# Reshaping a minibinder against UbiX

Our target is UbiX, the 3-polyprenyl-4-hydroxybenzoate carboxy-lyase from Alphaproteobacteria.

Target sequence: MSAPLTPPRVILGVAGASGAVLALEAARHLQTIGAEIDLVASTAAERTLSEEIGPDAFGALSGMATRCHEIGNIGADIASGSVPVSGMIVAPCSMRSLAAIAHGLDDNLLTRAASVQLKERRGWCC

Starting minibinder: MYRVLLIFPPPASSGAPSELIFVEVKDVEELRELIDLFREAVERRRRNPRAPLPPRLLIYRRRQ

Predicted complex (target, then binder):
């Protein structure tokens, strides 16, 4: 009998790339499956959400999240790997953030969390 | 314009879900740059079949 006492916990990272609607689509899907959402959004992402969708878009996204984290807070528990998460989605990802993730550069919470998740599971970091 | 879904498979024995990254790419030059970021992982896998699998890239062309 599967009786999960804790819902899946998923990091949703949002960079300031075009396609901000992908963040809302991802958040809605995660809510539908009952996941807890740890949102990490850059200030560039807040701006892109406002420009592409509307002035209330970031507030709507934040309201879907279980926890909102400040992108500059590298000390967050999700960046250390001390809190088990079920997965990570970055939507949208900028090319800059993708390059940082690919190279294991931990310059903010989003790239640190991605590096930890990928490194522990994949041995990806080079 | 393209949308690219990168799928990072979990280790085979883990049972964990895949990690997903979505990127919108405006042109072929950016698409090549994206592919090049993971070229080292592909080369490593080619030389050593026991190395971690590189991410799968699903590339969608948007009408624009």
């Amino acid at each position: 009998m599967s009786a999960p006492l804790t819902p899946p916990r998923v990091i949703l990272g949002v960079a300031g790339a075009s396609g901000a609607v992908l963040a809302l689509e991802a958040a809605r899907h995660l809510q539908t499956i009952g996941a807890e959402i740890d949102l990490v959004a850059s200030t560039a992402a807040e701006r892109t959400l406002s420009e592409e969708i509307g002035p209330d878009a970031f507030g709507a996204l934040s309201g879907m999240a279980t926890r909102c984290h400040e992108i500059g807070n590298i000390g967050a528990d999700i960046a250390s790997g001390s809190v088990p998460v079920s997965g990570m989605i970055v939507a949208p990802c900028s090319m800059r953030s993708l390059a940082a993730i690919a190279h294991g550069l931990d310059d903010n919470l989003l790239t640190r969390a991605a590096s930890v998740q990928l490194k522990e599971r994949r041995g990806w970091c080079c | 314009m393209y949308r690219v879904l990168l799928i990072f498979p979990p280790p085979a024995s883990s049972g964990a879900p895949s990690e997903l990254i979505f990127v919108e790419v405006k042109d072929v030059e950016e698409l090549r740059e994206l592919i090049d970021l993971f070229r080292e992982a592909v080369e490593r896998r080619r030389r050593n079949p026991r190395a971690p699998l590189p991410p799968r890239l699903l590339i969608y062309r948007r009408r624009q």

All the structures and binding effects here are computed rather than measured, and they may be mistaken.

## The paired strands and the helix beside them

We begin with the binder swaps P17N/F22M/L34I/L53I, and predicted binding falls. In the parent, our best design so far, F22 pairs its backbone with target V90 and C93 and rests against target I89 and A91. Binder P17 touches target S86, and binder L34 meets target M95 and L98. The mutant has no reliable pose, so we cannot trace the loss to any one swap.

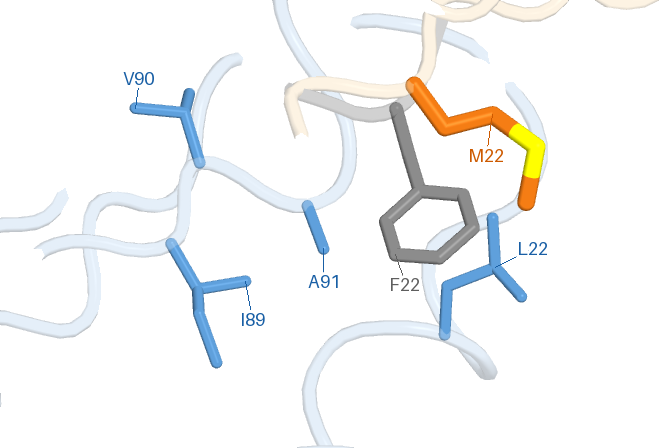
F22M beside target L22, I89, V90 and A91, with the old side chain gray, the new one orange and target residues blue. In every panel, a dashed line is a polar contact in that particular model; the text counts only contacts that most of the models share.

Applied to the parent, P10L/I21F/L34F is predicted to disfavor binding. Binder I21, on the pairing strand, lies against target C93 and L98, and helix residue L34 also reaches target L98. Aromatic rings might crowd this patch, but without a dependable pose that is a guess.

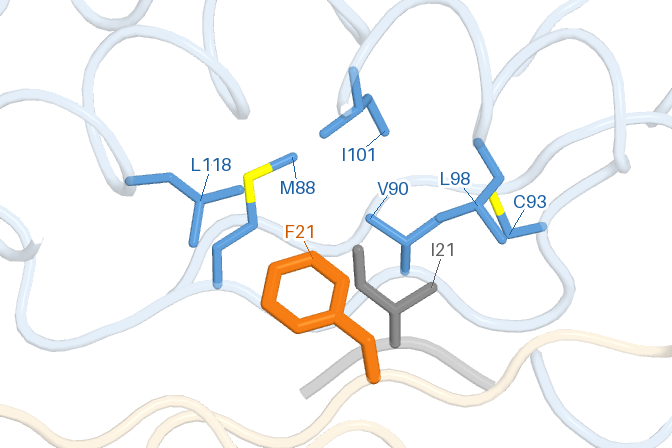
I21F laid onto the parent's pose, near target V90, C93 and L98.

The predicted effect of A16L/S18A/A41I is favorable. None of these binder positions had a steady contact. Now I41 reaches from the helix to target A102 and L118, A18 makes a backbone hydrogen bond with target M88, and L16 grazes target R121. The pose shifts, with binder R44 finding target W124 and binder F38 leaving target L98 and A102. Added nonpolar burial and longer strand pairing may both help. This mutant becomes the parent.

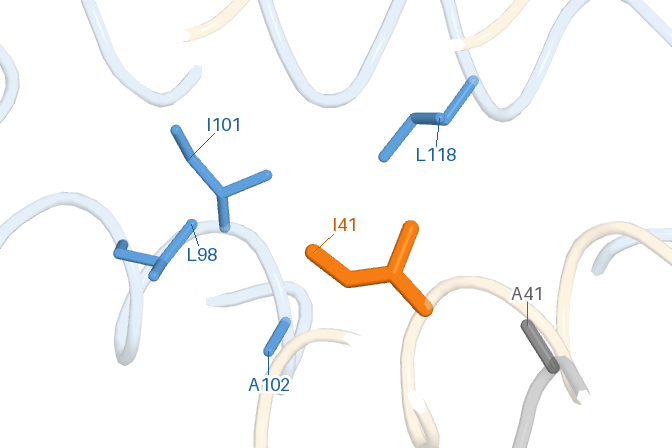
A41I near target I101, A102 and L118, with the old binder laid onto the new pose.

Against the parent, I21S/E30W/I41Y loses on predicted affinity. Binder I21 was covering target V90, C93 and L98, binder I41 was on target A102 and L118, and binder E30 brushed target M95. The mutant sits differently, and none of the new residues holds a contact. Disturbing both isoleucines at once is a plausible cause.

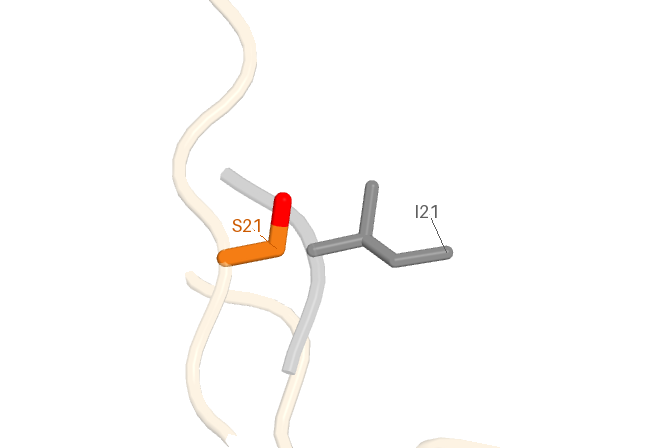
I21S with the old binder laid onto the new pose, where no target residue is near enough to draw.

With E40R, modelled binding improves. The glutamate on the binder's helix hydrogen-bonds to target H103. Arginine keeps a bond there and also lies against target A102 and H103, so its longer side chain probably covers this surface better. Although binder R44 lets go of target W124 and binder E24 of target G19, we carry the swap forward.

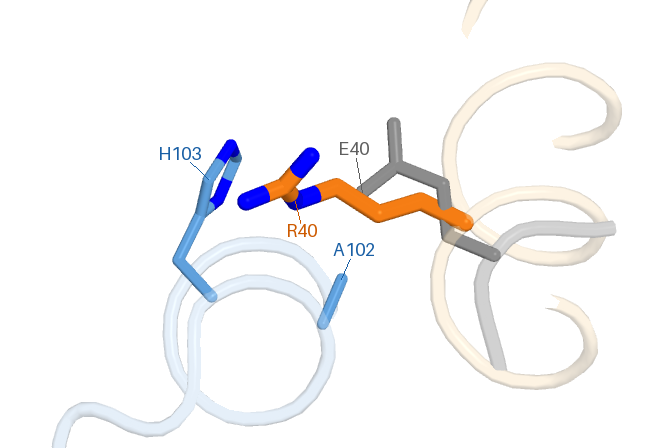
E40R beside target A102 and H103.

One helical turn away, L37F is predicted to disfavor binding strongly. The leucine nestles among target L98, A99 and A102, while the phenylalanine mutant finds no convincing pose. The swap stands alone, so we can blame it: a rigid ring is probably too bulky for this spot.

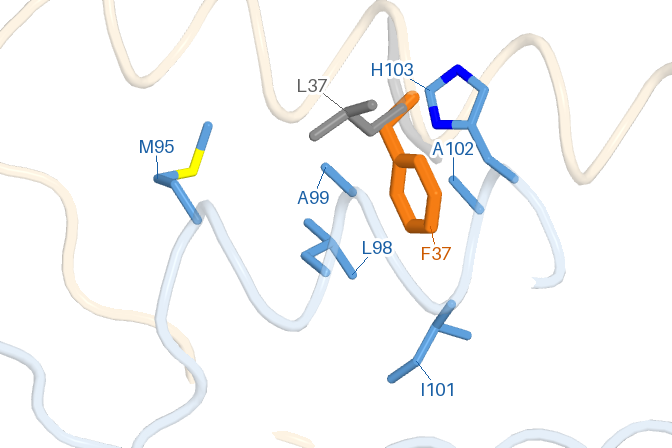
L37F laid onto the parent's pose, among target M95, L98, A99 and A102.

## Along the binder's pairing strand

The computed effect of E19L is favorable. The glutamate lies against target M88 and L118 and hydrogen-bonds to the latter's backbone. Leucine gives up the bond, keeps both neighbors and adds target A114. We can infer that this nonpolar patch prefers hydrocarbon to a charge. Nearby, binder R45 gains a salt bridge to target E120. This is our new parent.

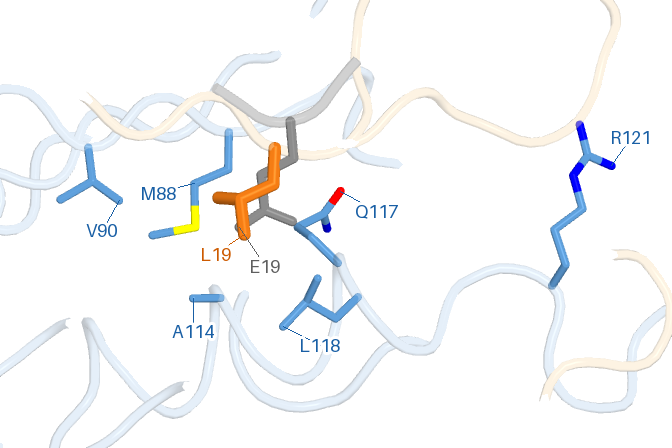
E19L among target M88, A114, Q117 and L118.

The mutant R3E/L20K/I21T/R40K loses heavily on predicted affinity. In the parent, binder L20 pairs with target M88 and V90 and leans on target I89, while binder I21 covers target V90, C93 and L98. Binder R3 meets target L22, and binder R40 meets target A102 and H103. No trustworthy pose remains. Making the strand more polar is a likely culprit, though we cannot separate the swaps.

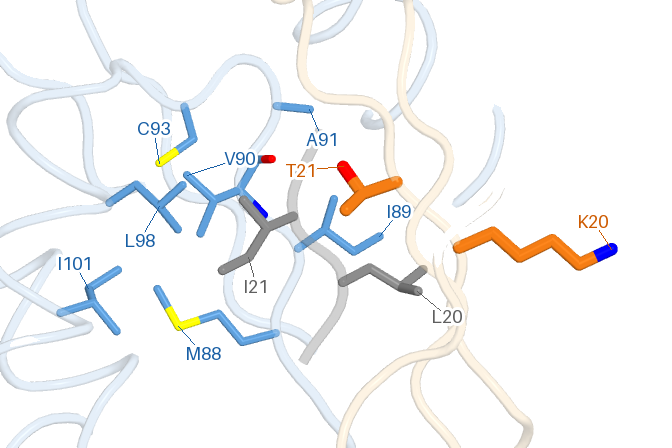
I21T and L20K laid onto the parent's pose, near target M88, I89, V90 and L98.

After F22I/R50Y, binding is predicted to improve. Binder I22 keeps the backbone bonds to target V90 and C93 and the contact with target A91, but drops target I89. In the loop, binder Y50 loses the arginine's contact with target C125. The contacts don't explain the gain, though isoleucine's preference for strands may contribute. We keep both swaps.

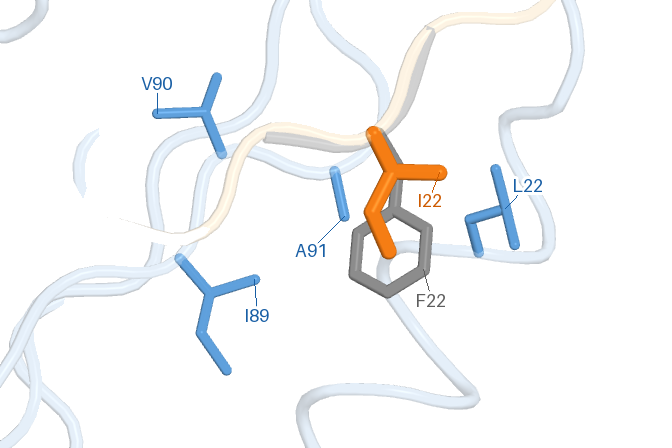
F22I beside target L22, I89, V90 and A91.

Applied to this parent, R3I/L16Q/E33L is expected to disfavor binding. Binder position 3 loses target L22, and loop position 16 gives up its light touch on target P8, V10, I33 and S86. Binder L33 meets target M95 just as the glutamate did. Peripheral contacts disappear with nothing to replace them, which may account for the drop.

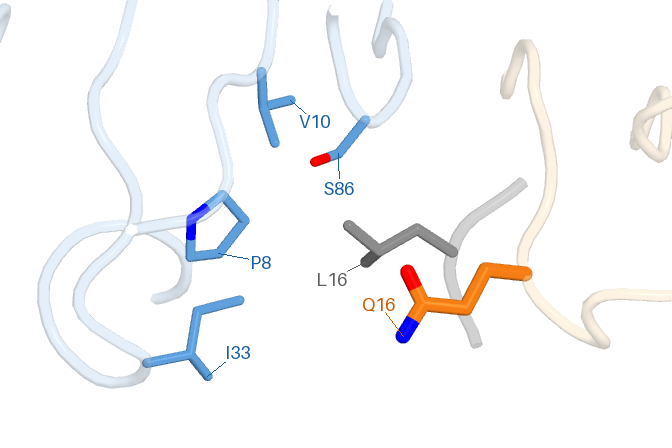
L16Q near target P8, V10, I33 and S86.

The modelled effect of P11Y/E24D/V25F/E33A is detrimental. Binder Y11 trades the proline's contacts with target R121 and R122 for target E120 and a bond to the backbone of target L118. The shorter binder D24 no longer hydrogen-bonds to target S18 and G19. Binder A33 only skims target M95, and binder F25 loses the valine's faint contact there. Several small losses may be adding up.

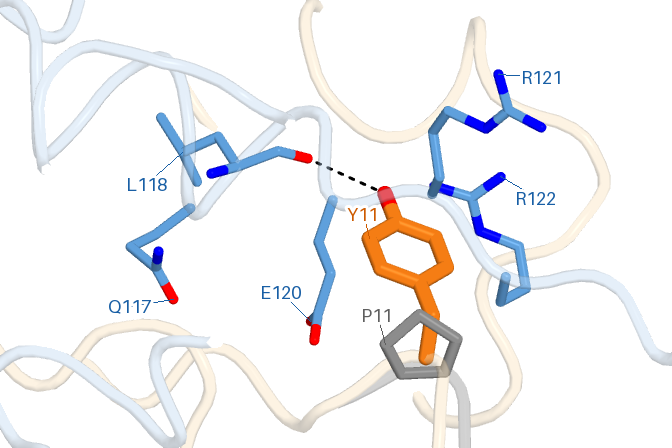
P11Y beside target L118, E120, R121 and R122.

Against the parent, L19V/I22R/E24N/L34I falls far behind on predicted affinity. Binder V19 withdraws from target M88 and A114, touching target Q117 and L118. Binder R22 preserves the strand pairing but puts a charge against nonpolar target L22 and A91. Binder N24 bonds only to the backbone of target S18, and binder I34 keeps the leucine's partners. Positions 19 and 22 are the likeliest suspects, though neither is isolated.

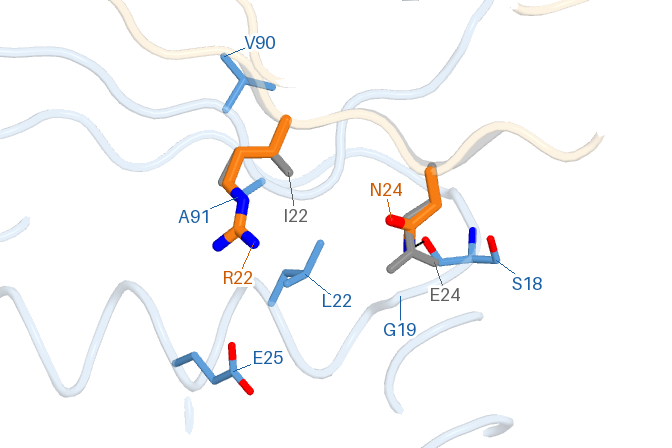
I22R and E24N near target S18, G19, L22 and A91.

## The far end of the binder's helix

With R44K, predicted binding is essentially unchanged. The arginine sits close to target K119, a like charge, whereas the lysine hydrogen-bonds to the backbone of target A102. The positive charge remains, and the new bond brings no evident benefit. We stay with the parent.

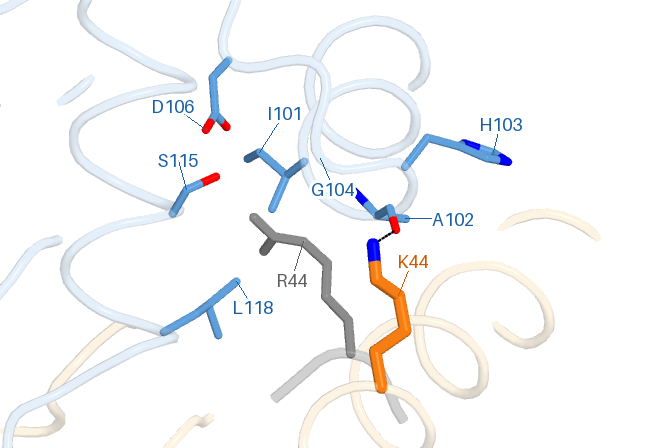
R44K near target I101, A102, S115 and L118.

The combination A12G/R40L/R44Y is computed to be binding-neutral. Binder L40 still covers target A102 and H103 without the hydrogen bond. Binder Y44 removes the like-charge pairing, lies against target L118 and K119, and bonds to the latter. Binder position 12 stays out of contact. Gains and losses may cancel, or covering the surface may be what matters at position 40. The parent stands.

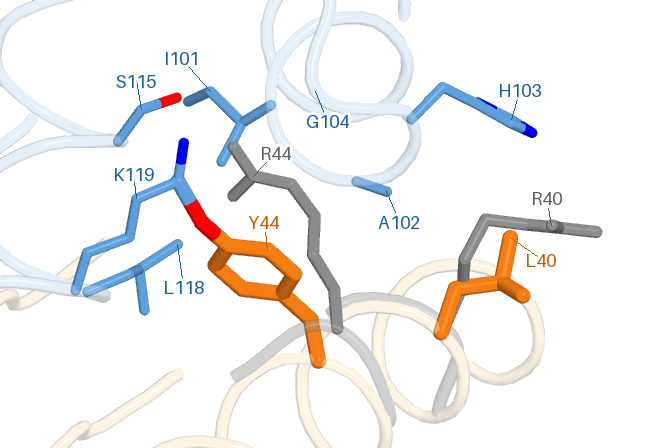
R44Y and R40L beside target A102, H103, L118 and K119.

The predicted effect of P10G/L34A/V42A/R45Y is favorable. Binder Y45 gives up the arginine's bond to the backbone of target L118 and lies against target L118 and R121. Binder G10 brushes target W124, and binder P11 moves onto that ring. Binder A34 retreats to a light touch on target M95 and L98, and position 42 remains out of contact. Better packing around target R121 and W124 may be responsible, and a large side chain at binder position 34 seems dispensable. We adopt the whole set.

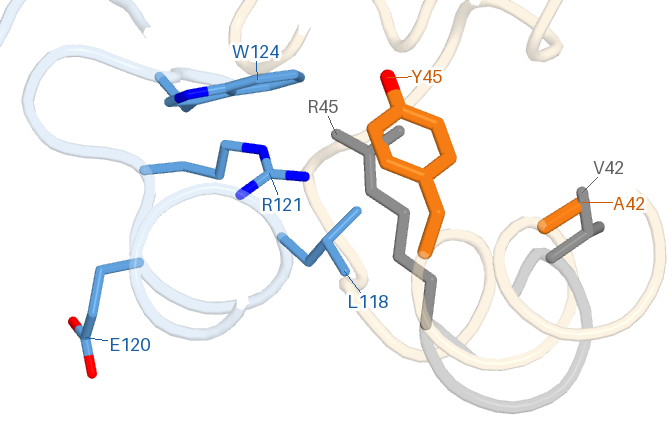
R45Y and V42A, shown with target L118, E120, R121 and W124.

## The binder's loop and the end of its strand

Against this parent, P11A/S14A/V23M loses on computed affinity. Binder M23 extends the valine's contact with target C93 to target M95 and L98. However, binder A11 loses target W124, binder Y45 leaves target L118 and R121, and binder R44 loses its bond to target S115. Binder position 14 touches nothing steadily either way.

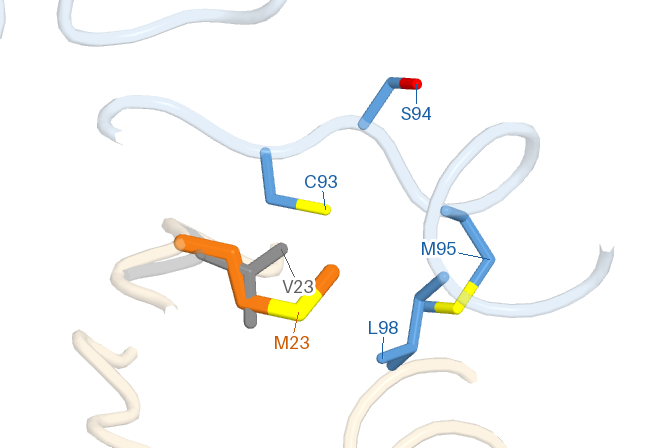
V23M, as part of P11A/S14A/V23M, near target C93, M95 and L98.

With V23M alone, predicted binding stays about level. Methionine again reaches target M95 and L98, but binder I21 loses target L98 and binder R40 loses target A102, so contacts seem merely redistributed. This points to the loop swaps for the previous loss, most plausibly P11A. We keep the valine.

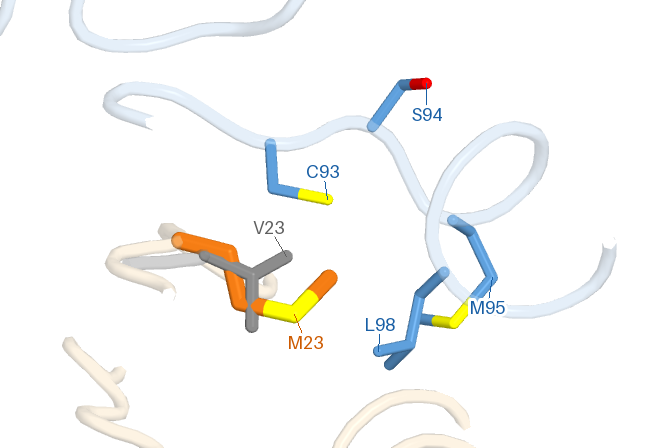
V23M alone, beside target C93, S94, M95 and L98.

Applied to the parent, E24L is predicted to be binding-neutral. Leucine keeps the contact with target L22 and drops the hydrogen bond to target S18, while binder R3 slips off target L22. That bond appears replaceable, so we should hesitate to blame its loss for the earlier mutants at this position. The parent stays.

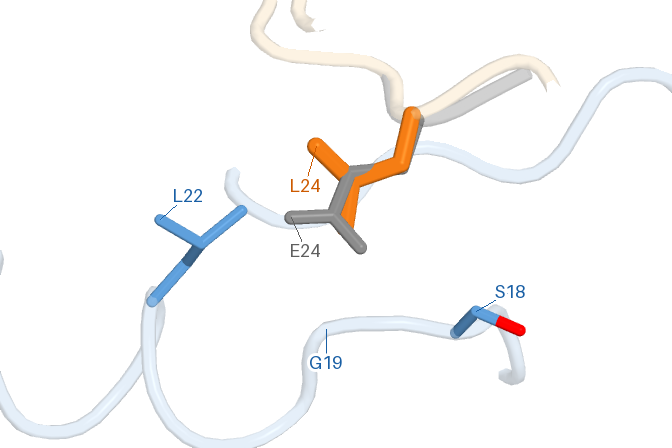
E24L beside target S18, G19 and L22.

## What UbiX wants from a binder

Our best design carries P10G/A16L/S18A/E19L/F22I/L34A/E40R/A41I/V42A/R45Y/R50Y. It is predicted to bind far better than the start, with a confidently modelled interface.

Final minibinder: MYRVLLIFPGPASSGLPALLIIVEVKDVEELREAIDLFRRIAERYRRNPYAPLPPRLLIYRRRQ

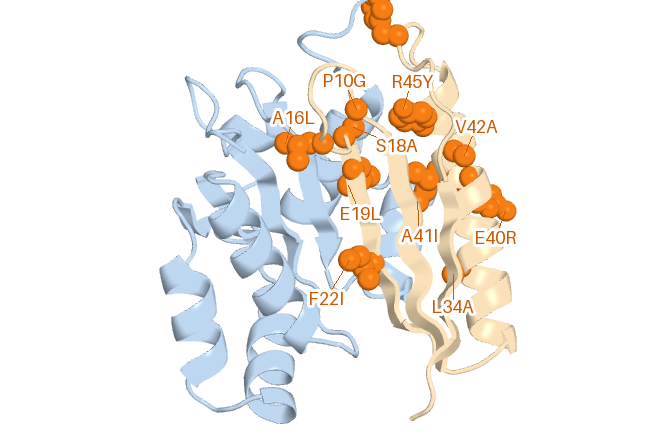
The final complex, with the target pale blue, the binder pale orange and side chains that differ from the start as orange spheres.

The predictions favor a binder strand whose backbone at positions 18, 20 and 22 pairs with target M88, V90 and C93, and whose side chains from 19 to 22 are aliphatic. Leucine at 19, facing target M88, A114 and L118, has the most direct support. Every mutant that replaces binder I21 fares worse, though always with other swaps present.

On the binder's helix, they favor leucine at 37 against target L98, A99 and A102, isoleucine at 41 against target I101, A102 and L118, and a side chain at 40 that covers target A102 and H103, as arginine does. At the rim, binder Y45 on target L118 and R121 and binder P11 on target W124 look worth keeping. Binder positions 23, 24 and 44 have some freedom, and 34 can be small.

The models argue against phenylalanine at binder position 37 and glutamate at 19 or 40, and less directly against polar or charged residues at 20 to 22. Overall, they favor paired strands flanked by nonpolar side chains sized to fit.